User: The target is the FaeA/PapI family transcriptional regulator from Zhenpiania hominis: MAIKNGDKKKVSKKTEQQLQQILEYMTPDQEYKTSELAEVIGIKASRARVLVNELVKSGKIRASGKNKGRRYKRI

The starting antibody Fv, numbered sequentially along each chain: VH: EVQLVESGGGLVQPGGSLRLSCAASGFTSSFYAMHWVRQAPGKGLEWVAATDTLNDETTYADSVKGRFTISADTSKNTAYLQMNSLRAEDTAVYYCARSIFGIKVGLQYWGQGTLVTVSS VL: DIQMTQSPSSLSASVGDRVTITCRASQSIRFLLAWYQQKPGKAPKLLIYSYSRLQSGVPSRFSGSRSGTDFTLTISSLQPEDFATYYCQQFKGGSTFGQGTKVEIK

Reply: All structures here are modeled, so every effect on binding is a prediction.

User: The first step changes heavy-chain S to G at position 30, D to E at 56 and I to F at 100. S30 hydrogen-bonds to target Q17, D56 grazes target K14, and I100 rests against target E24.

Reply: Affinity is expected to stay about level, so the start remains the parent. G30 loses the hydrogen bond, E56 has no lasting contact, and F100 only brushes target Q21 and E24. The old contacts may contribute little.

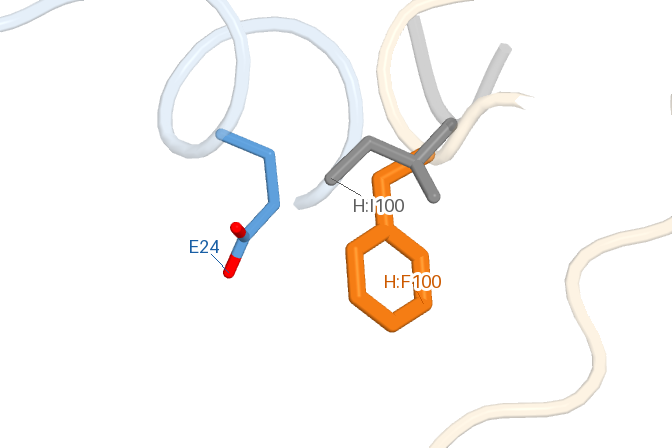
Heavy-chain I to F at position 100 beside target E24, with the old side chain gray, the new orange and target residues blue. In every panel, a dashed line is a polar contact in that particular model; a bond that most other predictions lack is treated as absent in the text.

User: What about heavy-chain F to Y at 31, with light-chain R to L at 30 and R to K at 53? F31 has no stable contact, R30 pairs with target E39, and R53 reaches target Q30, Y32 and E36.

Reply: This is expected to enhance affinity and becomes the parent. Y31 in CDR-H1 meets target Q17, L30 lies against E39, and K53 in CDR-L2 touches Y25 and hydrogen-bonds to Q30. CDR-H3 also gains contact with target Q21 and Y25. The added packing may outweigh the lost salt bridges.

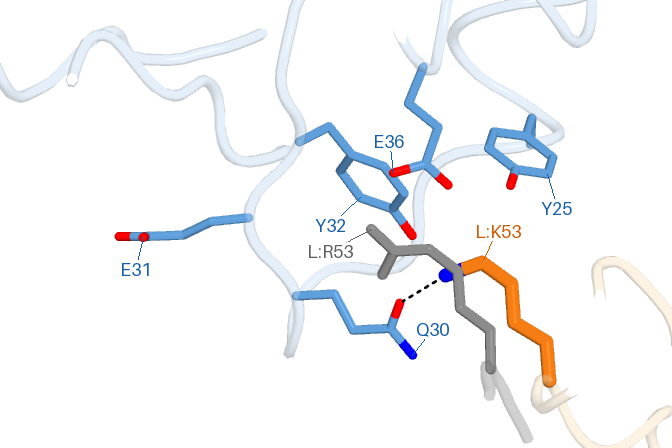
Light-chain R to K at 53, with target Y25, Q30, Y32 and E36.

User: Next come heavy-chain V to T at 105 and Q to D at 108, with light-chain L to H at 30. V105 touches target V40, L30 touches E39, and Q108 has no partner.

Reply: Reduced affinity is expected. H30 hydrogen-bonds to target E39, D108 stays unengaged, and T105 still meets V40. A hydroxyl may suit that hydrophobic neighbor poorly.

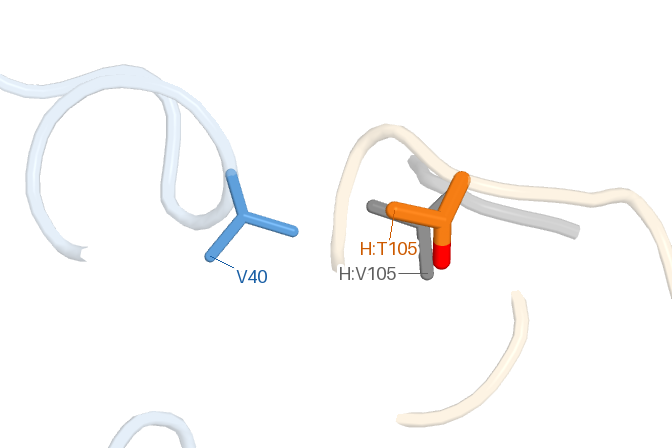
Heavy-chain V to T at 105, beside target V40.

User: And heavy-chain Y to R at 31 and F to W at 101, with light-chain S to Y at 50? Y31 contacts target Q17, F101 covers E24 and Y25, and S50 hydrogen-bonds to Y25.

Reply: These are expected to reduce affinity. The pose shifts: R31 loses contact, W101 moves to target T27 and P28, and Y50 engages E24 and Y25. The larger rings may not fit the original arrangement.

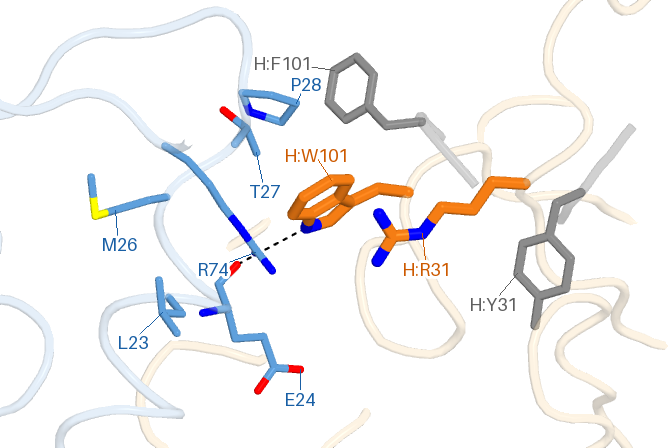
Heavy-chain F to W at 101 and Y to R at 31 near target E24, T27 and P28, with the parent laid onto the new pose.

User: Suppose heavy-chain Y goes to G at 32, with light-chain L to H at 30 and Y to I at 49. Y32 lacks a firm contact, L30 touches target E39, and framework Y49 rests on Y25.

Reply: The combination is expected to enhance affinity and is carried forward. H30 hydrogen-bonds to target E39, while G32 and I49 only skim Q21 and Y25, respectively. Heavy-chain Y31 gains target Q20 and D56 pairs with K14. Removing bulk may let the loops settle differently; H30 also appears in an unfavorable step, so it cannot take sole credit.

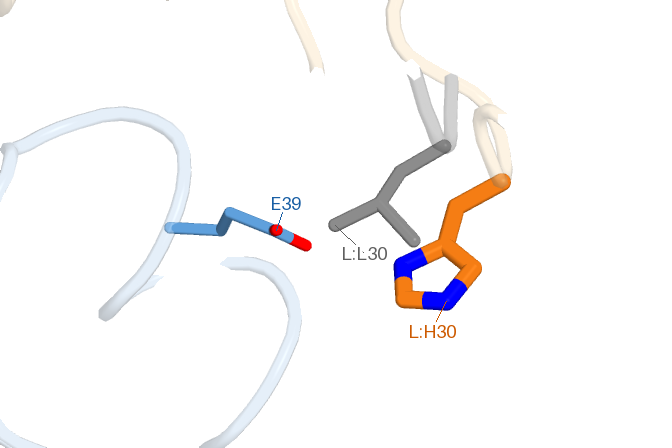
Light-chain L to H at 30, beside target E39.

User: Now take heavy-chain G to E at 32 and F to W at 101, with light-chain S to L at 50. G32 grazes target Q21, F101 covers E24 and Y25, and S50 hydrogen-bonds to Y25.

Reply: Affinity is expected to fall sharply. No reliable pose emerges, so contacts cannot explain it, though crowding by the larger side chains is plausible.

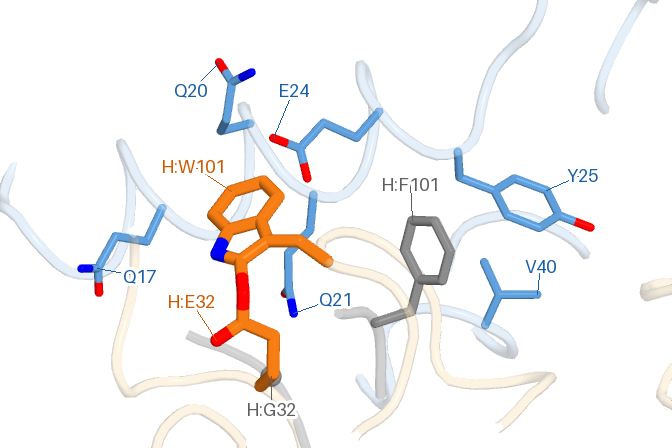
Heavy-chain F to W at 101 and G to E at 32, laid onto the parent's pose near target Q21, E24 and Y25.

User: How about heavy-chain Y to I at 31 and F to V at 101, with light-chain F to Y at 31? Y31 lies along target Q17, Q20 and Q21 and hydrogen-bonds to E24. F101 covers target E24 and Y25, and light-chain F31 covers E36 and V40.

Reply: They are expected to reduce affinity greatly. I31 disengages, V101 shifts toward target V40 and I41, and light-chain Y31 hydrogen-bonds to E36 and E39. Heavy-chain G102 loses its backbone bond to target V40. The new polar contacts apparently cannot offset these losses.

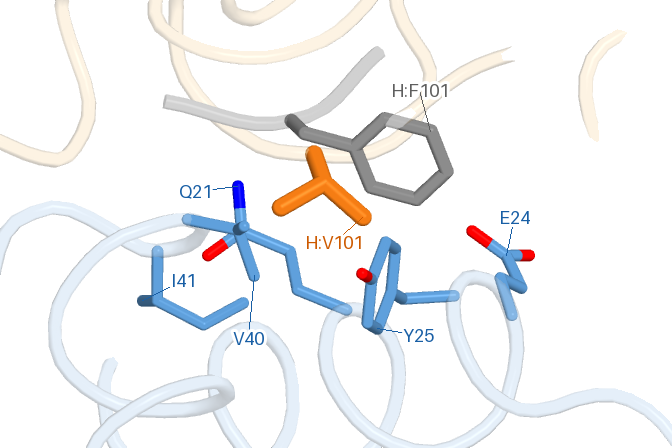
Heavy-chain F to V at 101, among target Q21, Y25, V40 and I41.

User: What of heavy-chain Y to F at 31, D to E at 56 and F to I at 101? Y31 hydrogen-bonds to target E24, D56 pairs with K14, and F101 covers E24 and Y25.

Reply: A large reduction in affinity is expected. I101 keeps those neighbors, but E56 loses the salt bridge and F31 only brushes target Q17 and Q21. Tyrosine's hydroxyl may hold the ring in place.

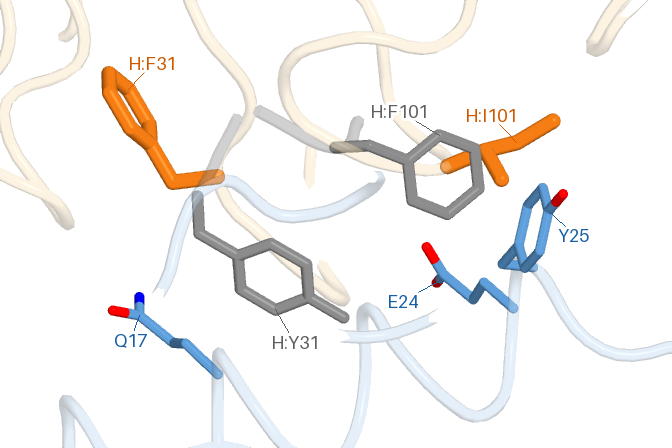
Heavy-chain F to I at 101 and Y to F at 31 near target Q17, E24 and Y25, with the parent laid onto the new pose.

User: Consider heavy-chain L to I at 54 and F to Y at 101, with light-chain K to N at 53. L54 in CDR-H2 touches target K14, Q17 and Q18, F101 covers E24 and Y25, and K53 hydrogen-bonds to Y25 and Y32.

Reply: This is expected to reduce affinity substantially. I54 and Y101 make backbone hydrogen bonds to target K14 and Q21, respectively, but N53 seems too short to keep lysine's bonds. Heavy-chain Y31 also loses packing.

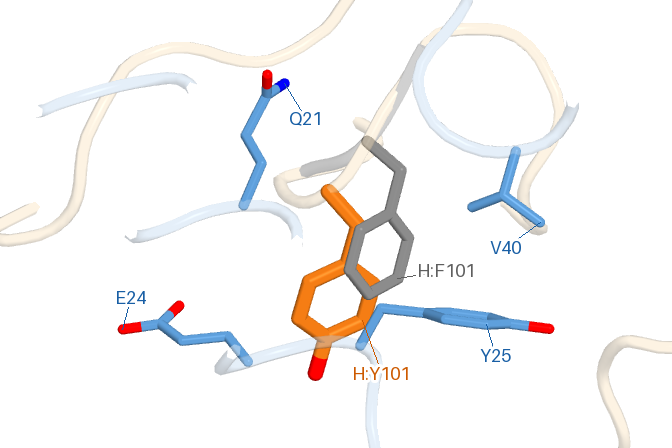
Heavy-chain F to Y at 101, with target Q21, E24, Y25 and V40.

User: Then heavy-chain S to I at 29 and I to R at 100, with light-chain I to V at 29? Only I100 engages the target, through a backbone hydrogen bond to Q21.

Reply: Enhanced affinity is expected, making this the parent. R100 keeps that bond and adds a salt bridge to target E24, while heavy-chain F101 gains Q21. Neither position 29 makes contact, so charge pairing is the likeliest cause, though it is not isolated.

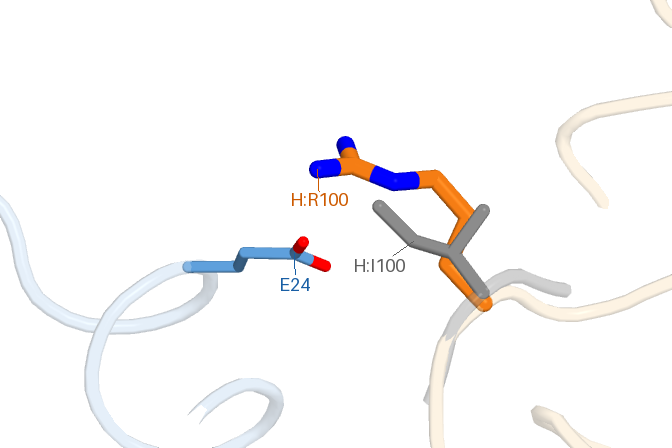
Heavy-chain I to R at 100, beside target E24.

User: What about heavy-chain T to P at 53, with light-chain Y to A at 51 and G to S at 93? None holds a target contact.

Reply: They are expected to reduce affinity. The replacements make no contact either, yet heavy-chain K104 loses target E39 and F101 loses Q21. Altered loop shape could be responsible.

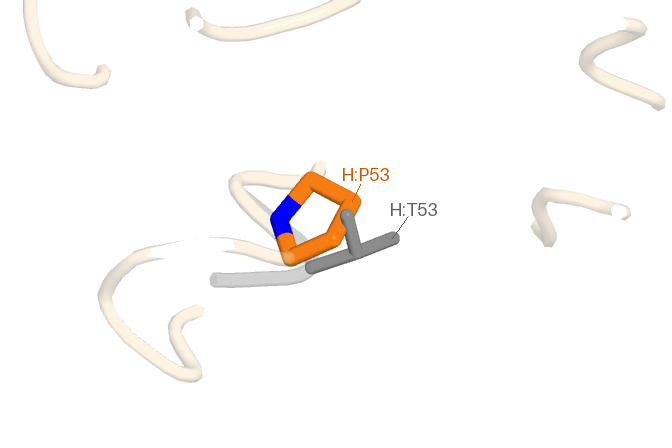
Heavy-chain T to P at 53, with no target residue close enough to draw.

User: And heavy-chain T to P at 53 and V to T at 105, with light-chain G to S at 93? Only V105 touches the target, at V40.

Reply: Here affinity is expected to drop steeply. T105 stays against target V40, but heavy-chain R100 and G102 lose their backbone bonds. Comparison with the previous step suggests that threonine unsettles CDR-H3, although light-chain 51 also differs.

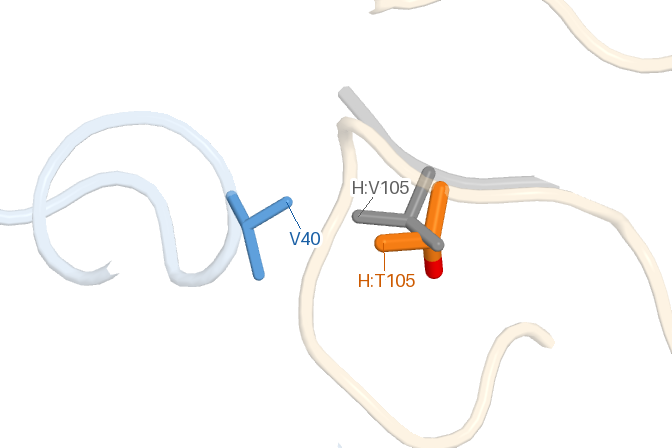
Heavy-chain V to T at 105, next to target V40.

User: Take heavy-chain G to Y at 32 and N to E at 55, with light-chain K to R at 53. G32 grazes target Q21, N55 hydrogen-bonds to Q18 and the I41 backbone, and K53 bonds to Y25 and Y32.

Reply: Greatly reduced affinity is expected, with no dependable pose to explain it. Two changes restore starting residues, which casts suspicion on E55: it lacks asparagine's hydrogen-donating amide.

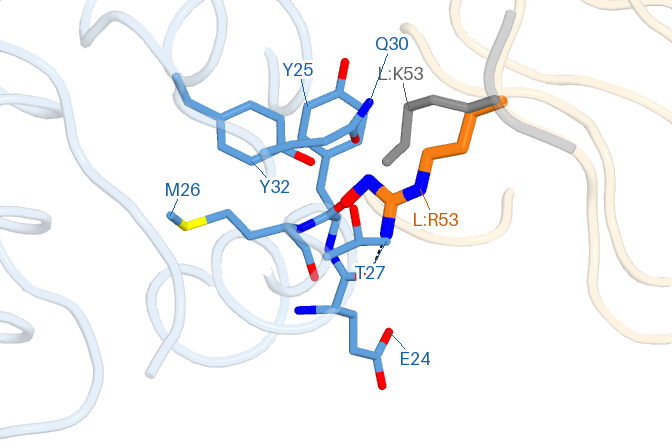
Light-chain K to R at 53, near target Y25, Q30 and Y32.

User: How do heavy-chain Y to V at 31 and F to Y at 101 fare with light-chain F to K at 31? Y31 spans target Q17 to E24, F101 touches Q21, E24, Y25 and V40, and F31 covers E36 and V40.

Reply: They are expected to reduce affinity markedly. V31 keeps only target Q17, Y101 only E24, and K31 pairs with E36 but leaves V40. Lost ring packing probably outweighs the salt bridge.

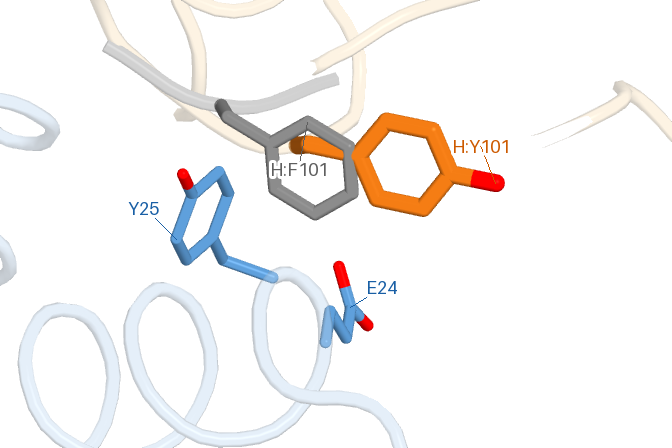
Heavy-chain F to Y at 101 near target E24 and Y25, with the parent laid onto the new pose.

User: What about heavy-chain R to S at 100 and K to R at 104, with light-chain F to T at 31? R100 pairs with target E24, K104 with E39, and F31 covers E36 and V40.

Reply: Expect a major reduction in affinity. S100 retains only the backbone bond to target Q21, R104 touches E39 without a salt bridge, and T31 disengages. Weaker charge pairing and packing likely both matter.

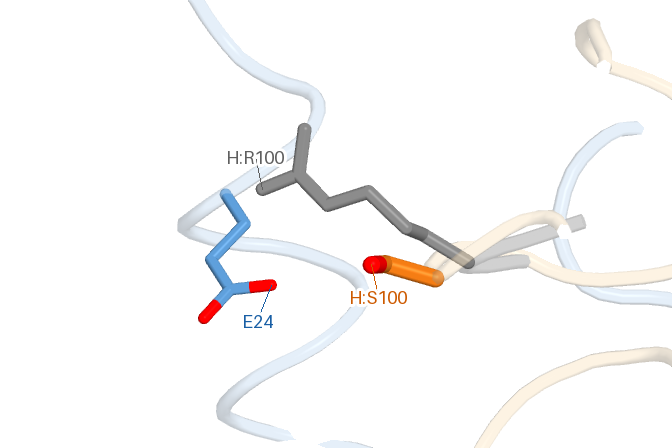
Heavy-chain R to S at 100, beside target E24.

User: And heavy-chain Y to Q at 31 and R to V at 100, with light-chain F to R at 31? Y31 and R100 both engage target Q21 and E24, while F31 covers E36 and V40.

Reply: This too is expected to reduce affinity greatly. Q31 and V100 merely brush the target, and R31 pairs with E36 but leaves V40. That pairing seems insufficient to replace the rings and the bonds to target E24.

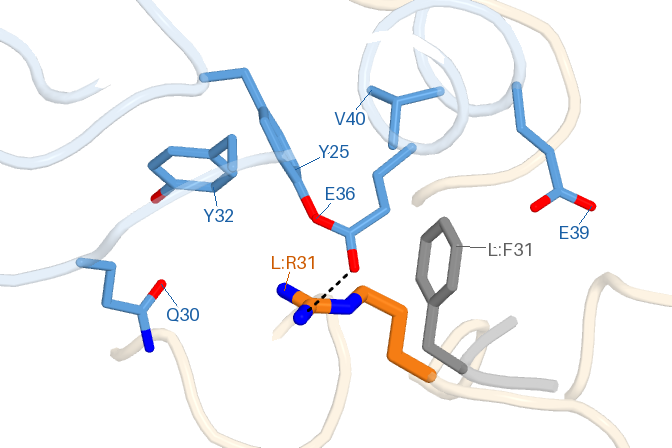
Light-chain F to R at 31, near target E36, E39 and V40.

User: Which design is best overall, and what does this target want?

Reply: The tenth step's design, expected to greatly enhance affinity over the start, with a confidently modeled interface: VH: EVQLVESGGGLVQPGGSLRLSCAASGFTISYGAMHWVRQAPGKGLEWVAATDTLNDETTYADSVKGRFTISADTSKNTAYLQMNSLRAEDTAVYYCARSRFGIKVGLQYWGQGTLVTVSS VL: DIQMTQSPSSLSASVGDRVTITCRASQSVHFLLAWYQQKPGKAPKLLIISYSKLQSGVPSRFSGSRSGTDFTLTISSLQPEDFATYYCQQFKGGSTFGQGTKVEIK

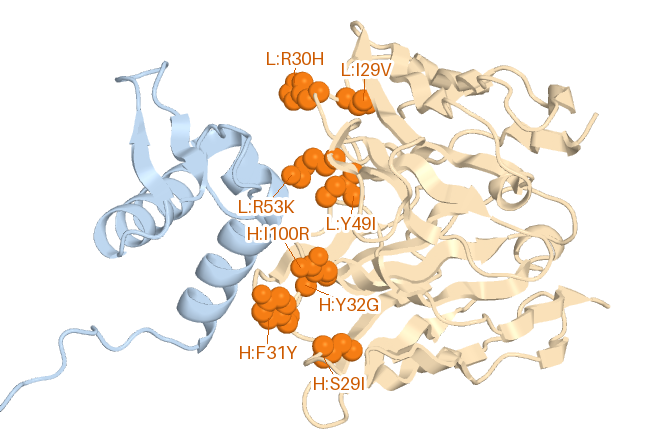
The final complex, with the target pale blue, the binder pale orange and side chains that differ from the start as orange spheres.

It carries heavy-chain I29, Y31, G32 and R100, and light-chain V29, H30, I49 and K53.

Along the target helix from K14 to Y25, the predictions favor heavy-chain tyrosine at 31 for packing and hydrogen bonding, leucine at 54, an amide at 55, a positive charge at 100 facing E24, and phenylalanine at 101. Light-chain S50 and K53 supply hydrogen bonds to target Y25.

Around target V40, they favor nonpolar heavy-chain V105 and light-chain F31, plus the backbone bond from heavy-chain G102. Target E39 suits lysines at heavy-chain 104 and light-chain 92.

They disfavor replacing the rings at heavy-chain 31 and 101 or light-chain 31, adding bulk at heavy-chain 32, and placing a hydroxyl at heavy-chain 105. Since changes always come in groups, each single-position preference remains an inference.